User: Which surface of the target, an HTH arsR-type domain-containing protein, does this nanobody cover?

Target: MADLFKALADSTRRIIMDELALRDGQTLFEICGRLAMIHELAMSRQAVSQHLAVLEDAGLVISRREGRYKLHHLDTAPLREIAERWPQTHTNDQGTNQ

Starting nanobody: EVQLVESGGGLVQPGGSLRLSCAASGFTSNPRYYIHWVRRAPGKGEELVARLYVLFGYTYYADSVKGRFTISADISKNTAYLQMNSLRVEDTAVYYCARRDFLVIGGNFYPTPLHWGQGTLVTVSS

Backbone model:
Amino acid sequence: MADLFKALADSTRRIIMDELALRDGQTLFEICGRLAMIHELAMSRQAVSQHLAVLEDAGLVISRREGRYKLHHLDTAPLREIAERWPQTHTNDQGTNQ
Amino acid sequence: EVQLVESGGGLVQPGGSLRLSCAASGFTSNPRYYIHWVRRAPGKGEELVARLYVLFGYTYYADSVKGRFTISADISKNTAYLQMNSLRVEDTAVYYCARRDFLVIGGNFYPTPLHWGQGTLVTVSS
Repeated sequence: MADLFKALADSTRRIIMDELALRDGQTLFEICGRLAMIHELAMSRQAVSQHLAVLEDAGLVISRREGRYKLHHLDTAPLREIAERWPQTHTNDQGTNQ
Repeated sequence: EVQLVESGGGLVQPGGSLRLSCAASGFTSNPRYYIHWVRRAPGKGEELVARLYVLFGYTYYADSVKGRFTISADISKNTAYLQMNSLRVEDTAVYYCARRDFLVIGGNFYPTPLHWGQGTLVTVSS
């Protein structure tokens, strides 16, 4: 819970997640390039790797070796914990199905 | 010495089309760059019209030109284009291209300075 909110609080990590949502399965080099060229975030590979580690520890990124490449994939399943923390009551579930 | 040269401007009637070109010389031919098209109408400031991130294929268009203008690049000719369709009188401006390249050193991306062309005039009038 605390790690998930901490992971999402940083704007760079949210941008990394946005880029993975557009194209899943990226190498560190591809992520660095997108950050630098599209978002004007010219960060070192080490700095980007540290952001990815925080996202992985939160369960929001999964790294897999696919051939000679380490690919990073977005996993939004942990975001369900945030959505479920303050559940909404649907009028149709309460008023129409009884 | 690097140089960007715009061409393809001119006089056209409303509803017409033009294709602007931005020829690059002295730049590398790798696709690690982005291209802007920026326009300046008389008495007005600069407006970013379109941008292309060549390596990734991402584009941006100003709301005023969406659906009418298309940015593209031919990497082998080191040339970018702006196809302008359904032209309106308010599209009258000097159009400039601008390019920023990125160096890759040790897997890190480093921006170089933005380079500008000299502009090409587009006049839309009957």

Advisor: It covers a mostly helical patch running from target F29 to R45. Target M37 is central, surrounded by side chains from all three binding loops. The binder's CDR2 also reaches target R34 and I38, while CDR3 lies over F29, C32, G33 and A36. Numbering is sequential along each chain and follows no antibody scheme. All structures and outcomes here are computed, not measured in an experiment.

User: What does Y53A do in the first trial?

Advisor: Y53A is predicted to strengthen binding and becomes the current lead. The CDR2 tyrosine touches target M37 and I38, whereas alanine keeps only M37. Binder R51 now hydrogen bonds to the backbone of M37 and I38, and binder Y34 meets M37. Binder R32 loses its packing there, and Y58 its hydrogen bonds to target E19 and R34. The smaller side chain may let the helix settle closer to R51.

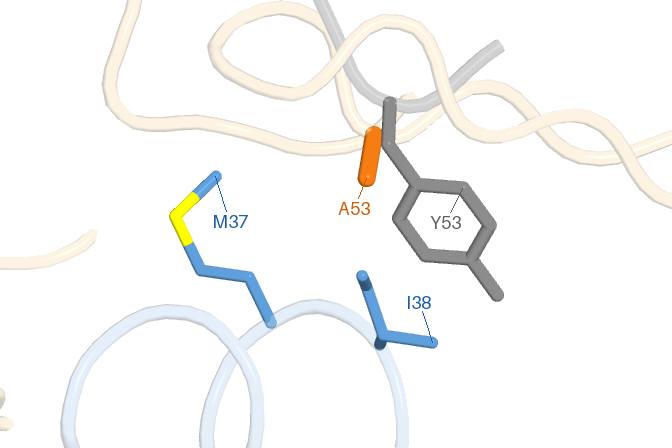
Y53A beside target M37 and I38, with the old side chain gray, the new one orange and target residues blue. Throughout, dashed lines are the polar contacts of just the one model drawn; only those that persist from model to model count as bonds in the text.

User: What about Y34R+F109P?

Advisor: Y34R+F109P is predicted to bind far worse, and the variant cannot be placed reliably. In the current lead, binder Y34 touches target M37, and binder F109 spans F29, C32, G33, A36 and M37. Losing that broad aromatic cover is a plausible cause, though neither swap is isolated.

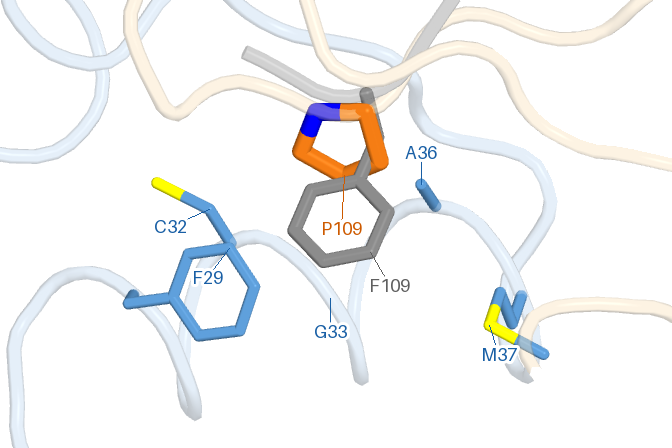
F109P laid onto the earlier design's pose, with target F29, C32, G33, A36 and M37.

User: How does G107L fare?

Advisor: G107L is far inferior by the score. This CDR3 glycine only grazes target F29 and R45, yet with leucine no dependable complex emerges. The loop may need glycine's small size or its backbone freedom.

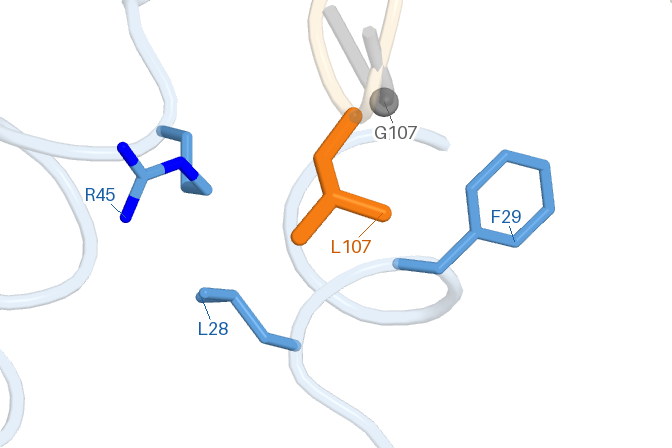
G107L with target L28, F29 and R45.

User: And R32Y+F56Y?

Advisor: R32Y+F56Y is predicted to bind better, so both swaps join Y53A in the current lead. In CDR1, Y32 rests against target M37, which the arginine only skims. Binder Y56 keeps the ring's contacts with target G33, R34, M37 and I38 and adds a hydrogen bond to the R34 backbone, while binder L55 loses M37. Either swap could contribute.

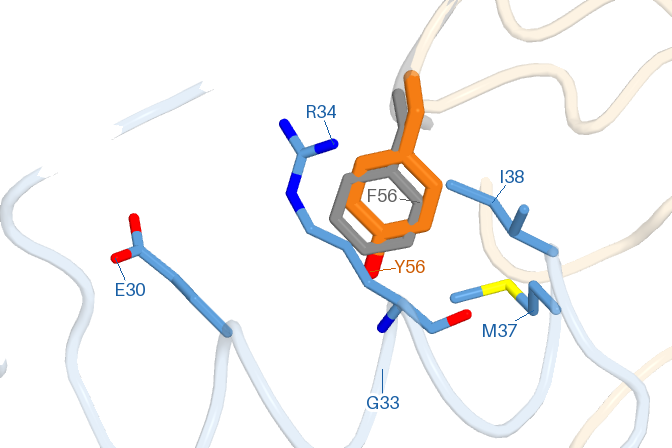
F56Y with target E30, G33, R34, M37 and I38.

User: What happens with Y56F alone?

Advisor: Y56F leaves predicted binding about the same, and the current lead keeps Y56. The hydrogen bond to target R34 disappears, but the ring's packing stays, and binder L55 replaces Y32 against M37. The hydroxyl therefore seems dispensable.

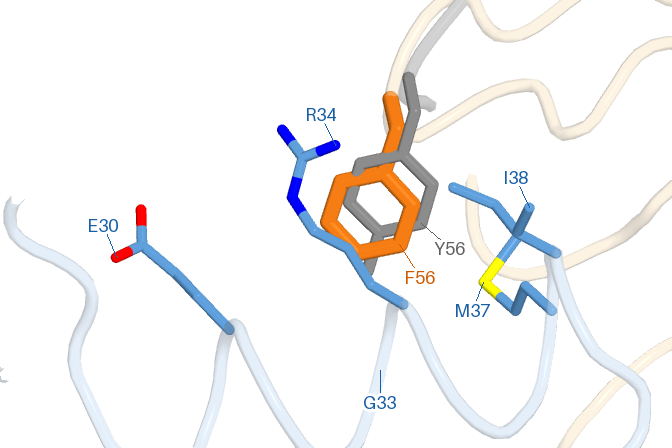
Y56F with target E30, G33, R34, M37 and I38.

User: What does A53L+G107N do?

Advisor: A53L+G107N is predicted to weaken binding greatly. Leucine reaches target I38 as well as M37, asparagine presses on target F29 and R45, and binder Y58 hydrogen bonds to target R34. However, binder R51 loses its backbone bonds to M37 and I38, and binder Y34 leaves target E40. Bulk at either position may displace the helix despite the added contacts.

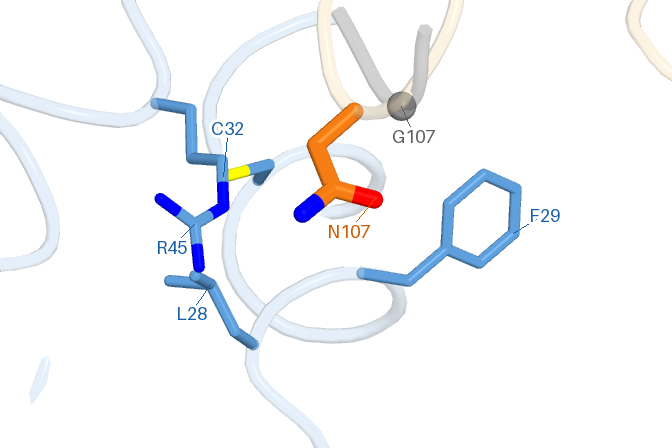
G107N with target L28, F29, C32 and R45.

User: How about Y58I+N108Y?

Advisor: By the score, Y58I+N108Y is far inferior. Isoleucine preserves the tyrosine's contact with target I38. At binder position 108, tyrosine gives up asparagine's hydrogen bond to the target R45 backbone and lies against M43 and S44. Target M37 also loses its bond to binder R51 and its contact with A53. The lost backbone bonds may matter, but the swaps cannot be separated.

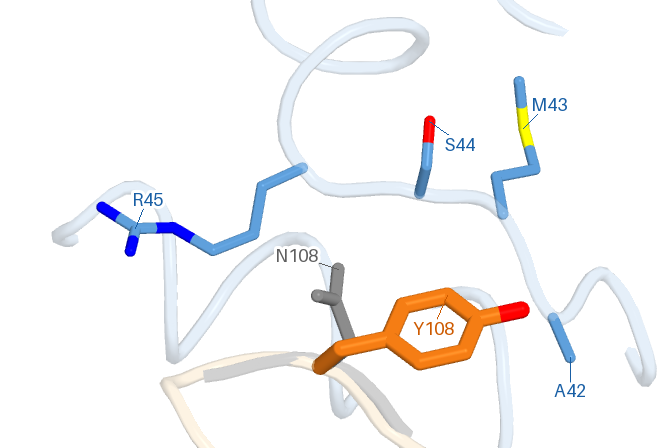
N108Y with target A42, M43, S44 and R45.

User: And Y56A+F102M?

Advisor: Y56A+F102M is predicted to diminish binding sharply, leaving no trustworthy arrangement to inspect. In the current lead, binder Y56 covers target G33, R34, M37 and I38, and F102 in CDR3 covers A36 and M37. Removing both rings probably dismantles much of the nonpolar enclosure around M37.

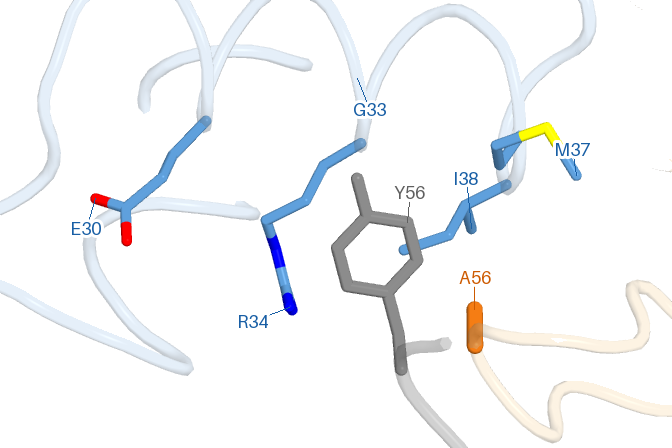
Y56A with target E30, G33, R34, M37 and I38.

User: What comes of A53S+N108D?

Advisor: A53S+N108D is predicted to bind worse. Aspartate keeps the backbone bond to target R45 and adds a salt bridge to it, and the binder's G106 backbone bonds to R45 too. Serine, though, hardly reaches target M37, and binder R51 loses its bond there. A polar group beside the methionine may cost more than the charge pair returns, although aspartate could share the blame.

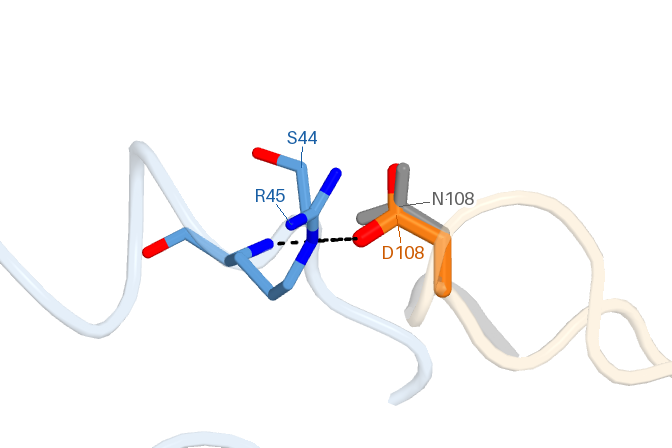
N108D with target S44 and R45.

User: What about Y34H+P111I?

Advisor: Y34H+P111I is predicted to bind much worse. Histidine trades tyrosine's packing against target M37 and E40 for a hydrogen bond to the M37 backbone. In CDR3, isoleucine keeps proline's contact with target A42 and extends to E40. Binder R51 loses E40 and its backbone bonds to M37 and I38, which suggests that one or both swaps push it aside.

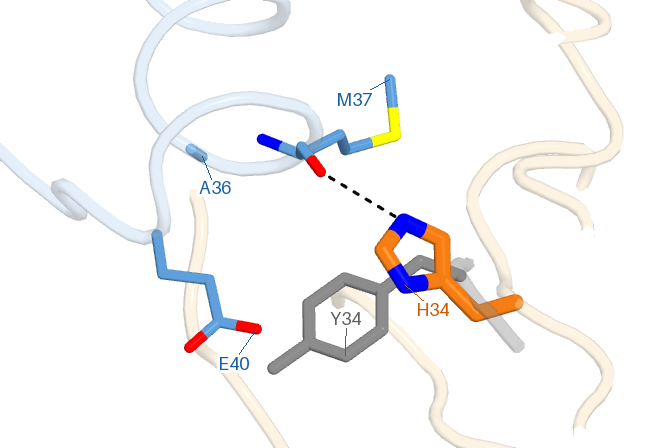
Y34H with target A36, M37 and E40.

User: How does Y34N+Y56F fare?

Advisor: Y34N+Y56F is predicted to boost binding, and the current lead now carries R32Y+Y34N+Y53A, with F56 restored. Asparagine touches target M37 and hydrogen bonds to its backbone. Binder R51 keeps its own backbone bonds, although it and position 34 lose target E40. F56 lacks the bond to target R34, and binder L55 again replaces Y32 against M37. Since Y56F alone is neutral, Y34N probably supplies the gain, perhaps by reaching the backbone without displacing R51.

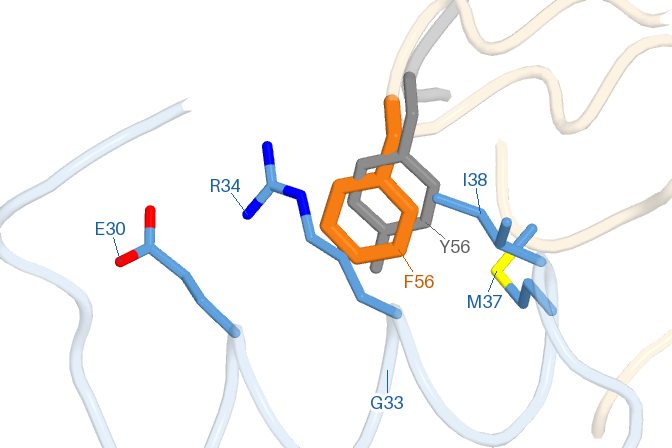
Y56F beside target E30, G33, R34, M37 and I38.

User: What does Y58F do?

Advisor: Y58F is about level by the score and is not carried forward. Either ring sits against target I38, so this CDR2 hydroxyl appears to add little.

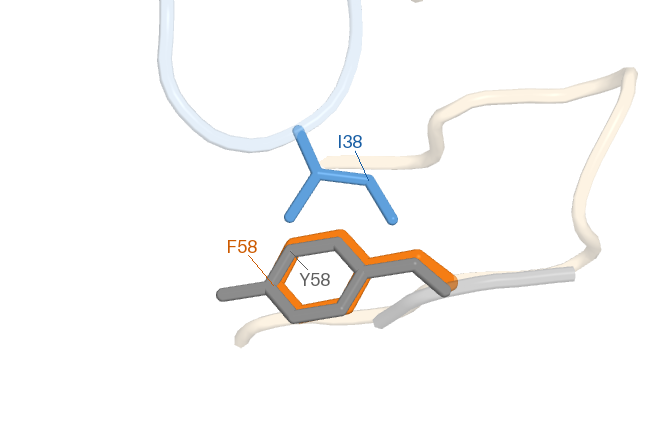
Y58F with target I38.

User: And G107R+F109Y?

Advisor: G107R+F109Y is predicted to weaken binding. Unlike glycine, arginine leans on target F29 and R45, bringing positive charges close together. Binder Y109 gains a hydrogen bond to the F29 backbone and keeps most of the ring's contacts, but loses target M37. Repulsion, bulk at 107 or the lost methionine contact could each play a part.

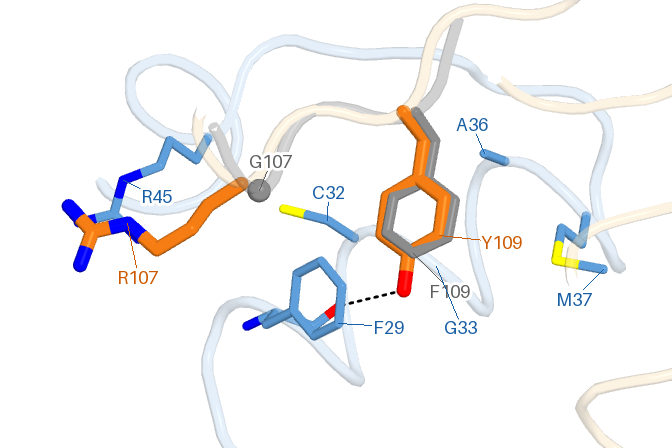
G107R+F109Y with target F29, C32, G33, A36, M37 and R45.

User: What happens with F56R+G107K?

Advisor: F56R+G107K is predicted to bind far worse, with no credible placement on the target. The binder gives up the ring covering target G33, R34, M37 and I38, along with the glycine near R45. Both new side chains would also put positive charge near target arginines, a possible further penalty.

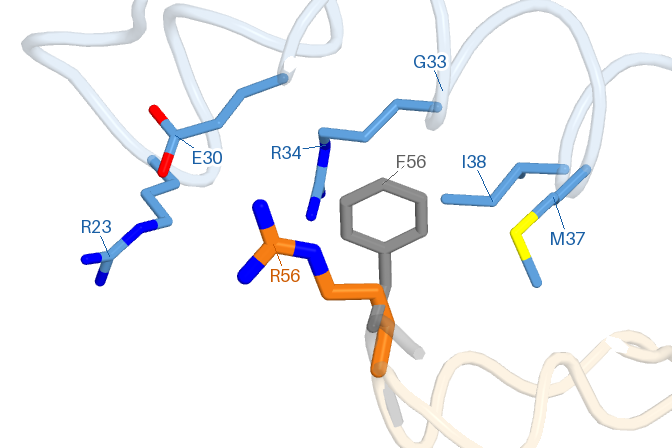
F56R with target R23, E30, G33, R34, M37 and I38.

User: How about R51T+F102M?

Advisor: R51T+F102M is inferior by the score. Threonine makes no lasting target contact, presumably being too short to reach the M37 and I38 backbone as arginine does. Methionine retains phenylalanine's contact with target M37 but loses A36. Either loss could account for the drop.

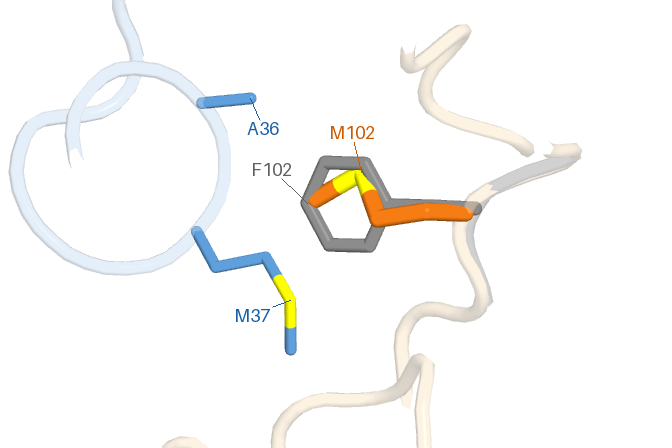
F102M with target A36 and M37.

User: What does G107W+F109Y do?

Advisor: G107W+F109Y is predicted to diminish binding greatly. Tryptophan spreads over target L28, F29 and R45, where glycine makes little contact, and Y109 touches the same target residues as F109. The contacts alone do not explain the result, but every variant replacing binder G107 fares worse, suggesting that the loop needs glycine.

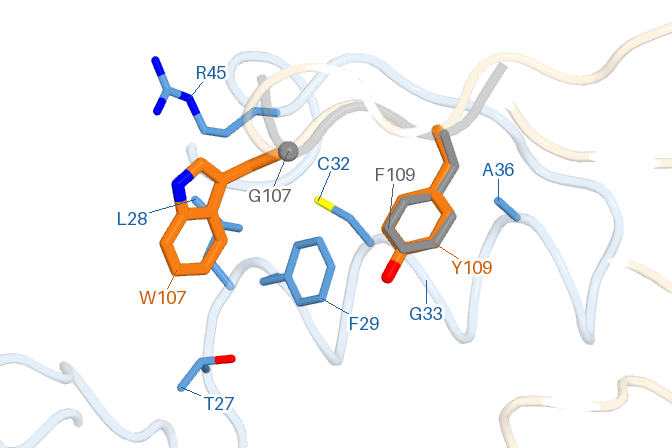
G107W+F109Y with target L28, F29, C32, G33, A36 and R45.

User: And L55F?

Advisor: L55F is predicted to bind about as well, and the current lead stays. The CDR2 phenylalanine only brushes target M37, against which leucine packs. Binder Y32 picks up target F29 and M37 while F56 loses I38, so the changes may offset each other.

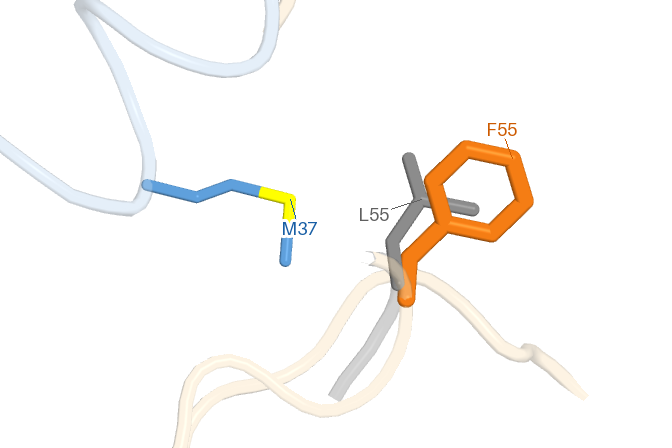
L55F with target M37.

User: What comes of A53W?

Advisor: A53W is predicted to weaken binding substantially. Tryptophan replaces alanine's packing against target M37 with a backbone hydrogen bond and touches I38. Binder Y58 bonds to target R34, while binder R51 forms a salt bridge with target E40 and leaves the M37 and I38 backbone. As with tyrosine and leucine, bulk at 53 seems to keep R51 from that backbone.

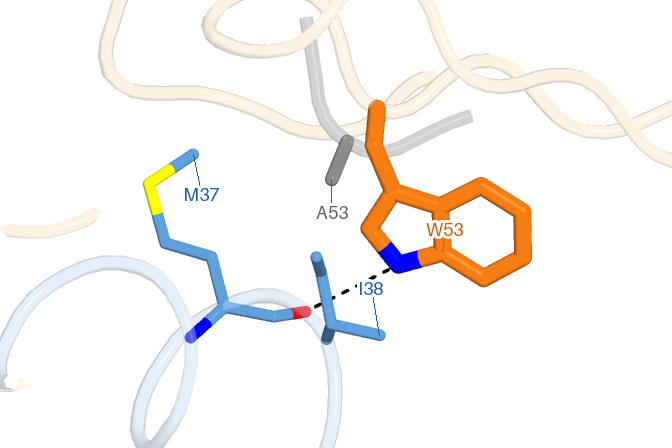
A53W with target M37 and I38.

User: How does G106A fare?

Advisor: G106A leaves predicted binding essentially unchanged and is not kept. Either residue only skims target R45, so this CDR3 position appears to have room for a methyl group.

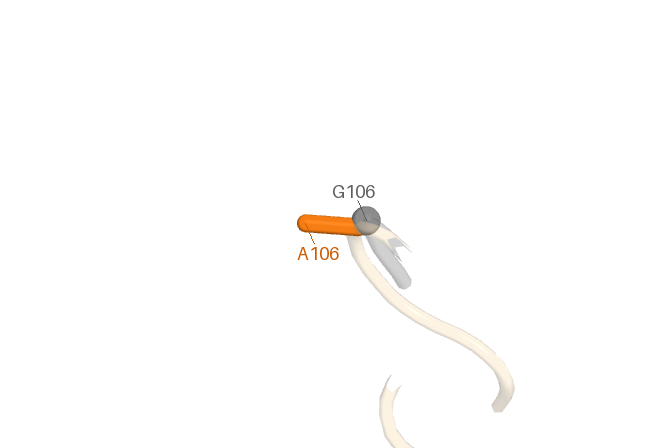
G106A, with no target residue close enough to be drawn.

User: Which design ranks highest overall?

Advisor: The current lead, R32Y+Y34N+Y53A, does. It is predicted to bind far better than the start, and its interface is modelled with confidence.

Final nanobody: EVQLVESGGGLVQPGGSLRLSCAASGFTSNPYYNIHWVRRAPGKGEELVARLAVLFGYTYYADSVKGRFTISADISKNTAYLQMNSLRVEDTAVYYCARRDFLVIGGNFYPTPLHWGQGTLVTVSS

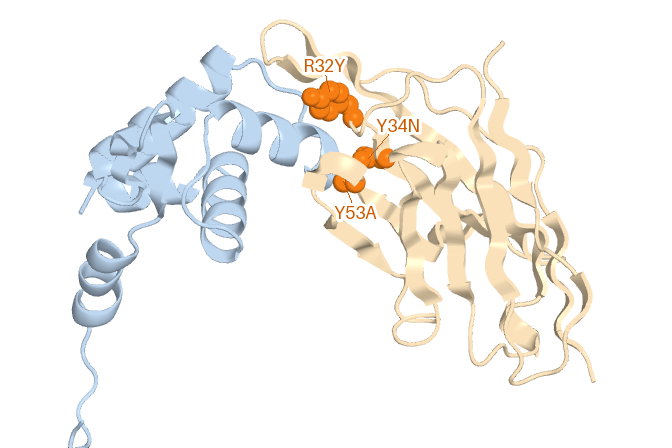
The final complex, with the target pale blue, the binder pale orange and side chains that differ from the start as orange spheres.

User: What does this target want from a binder?

Advisor: The predictions favor a nonpolar enclosure around target M37, combined with hydrogen bonds to the target backbone. Binder rings F56, F102 and F109 cover the helix, supported by Y58 on target I38, V104 on F29 and P111 on A42. Polar side chains supply the backbone bonds: a compact N34 to target M37, a long R51 to M37 and I38, and N108 to R45. Alanine is preferred at binder position 53 and glycine at 107, while the hydroxyls at 56 and 58 look optional, and L55F and G106A are tolerated.

The predictions disfavor bulk at 53 or 107 most clearly. Paired swaps also argue, less directly, against removing the central rings, shortening R51, or placing positive charge near target R34 and R45. Extra contacts are not favored when they come at the cost of binder R51's hold on the target backbone.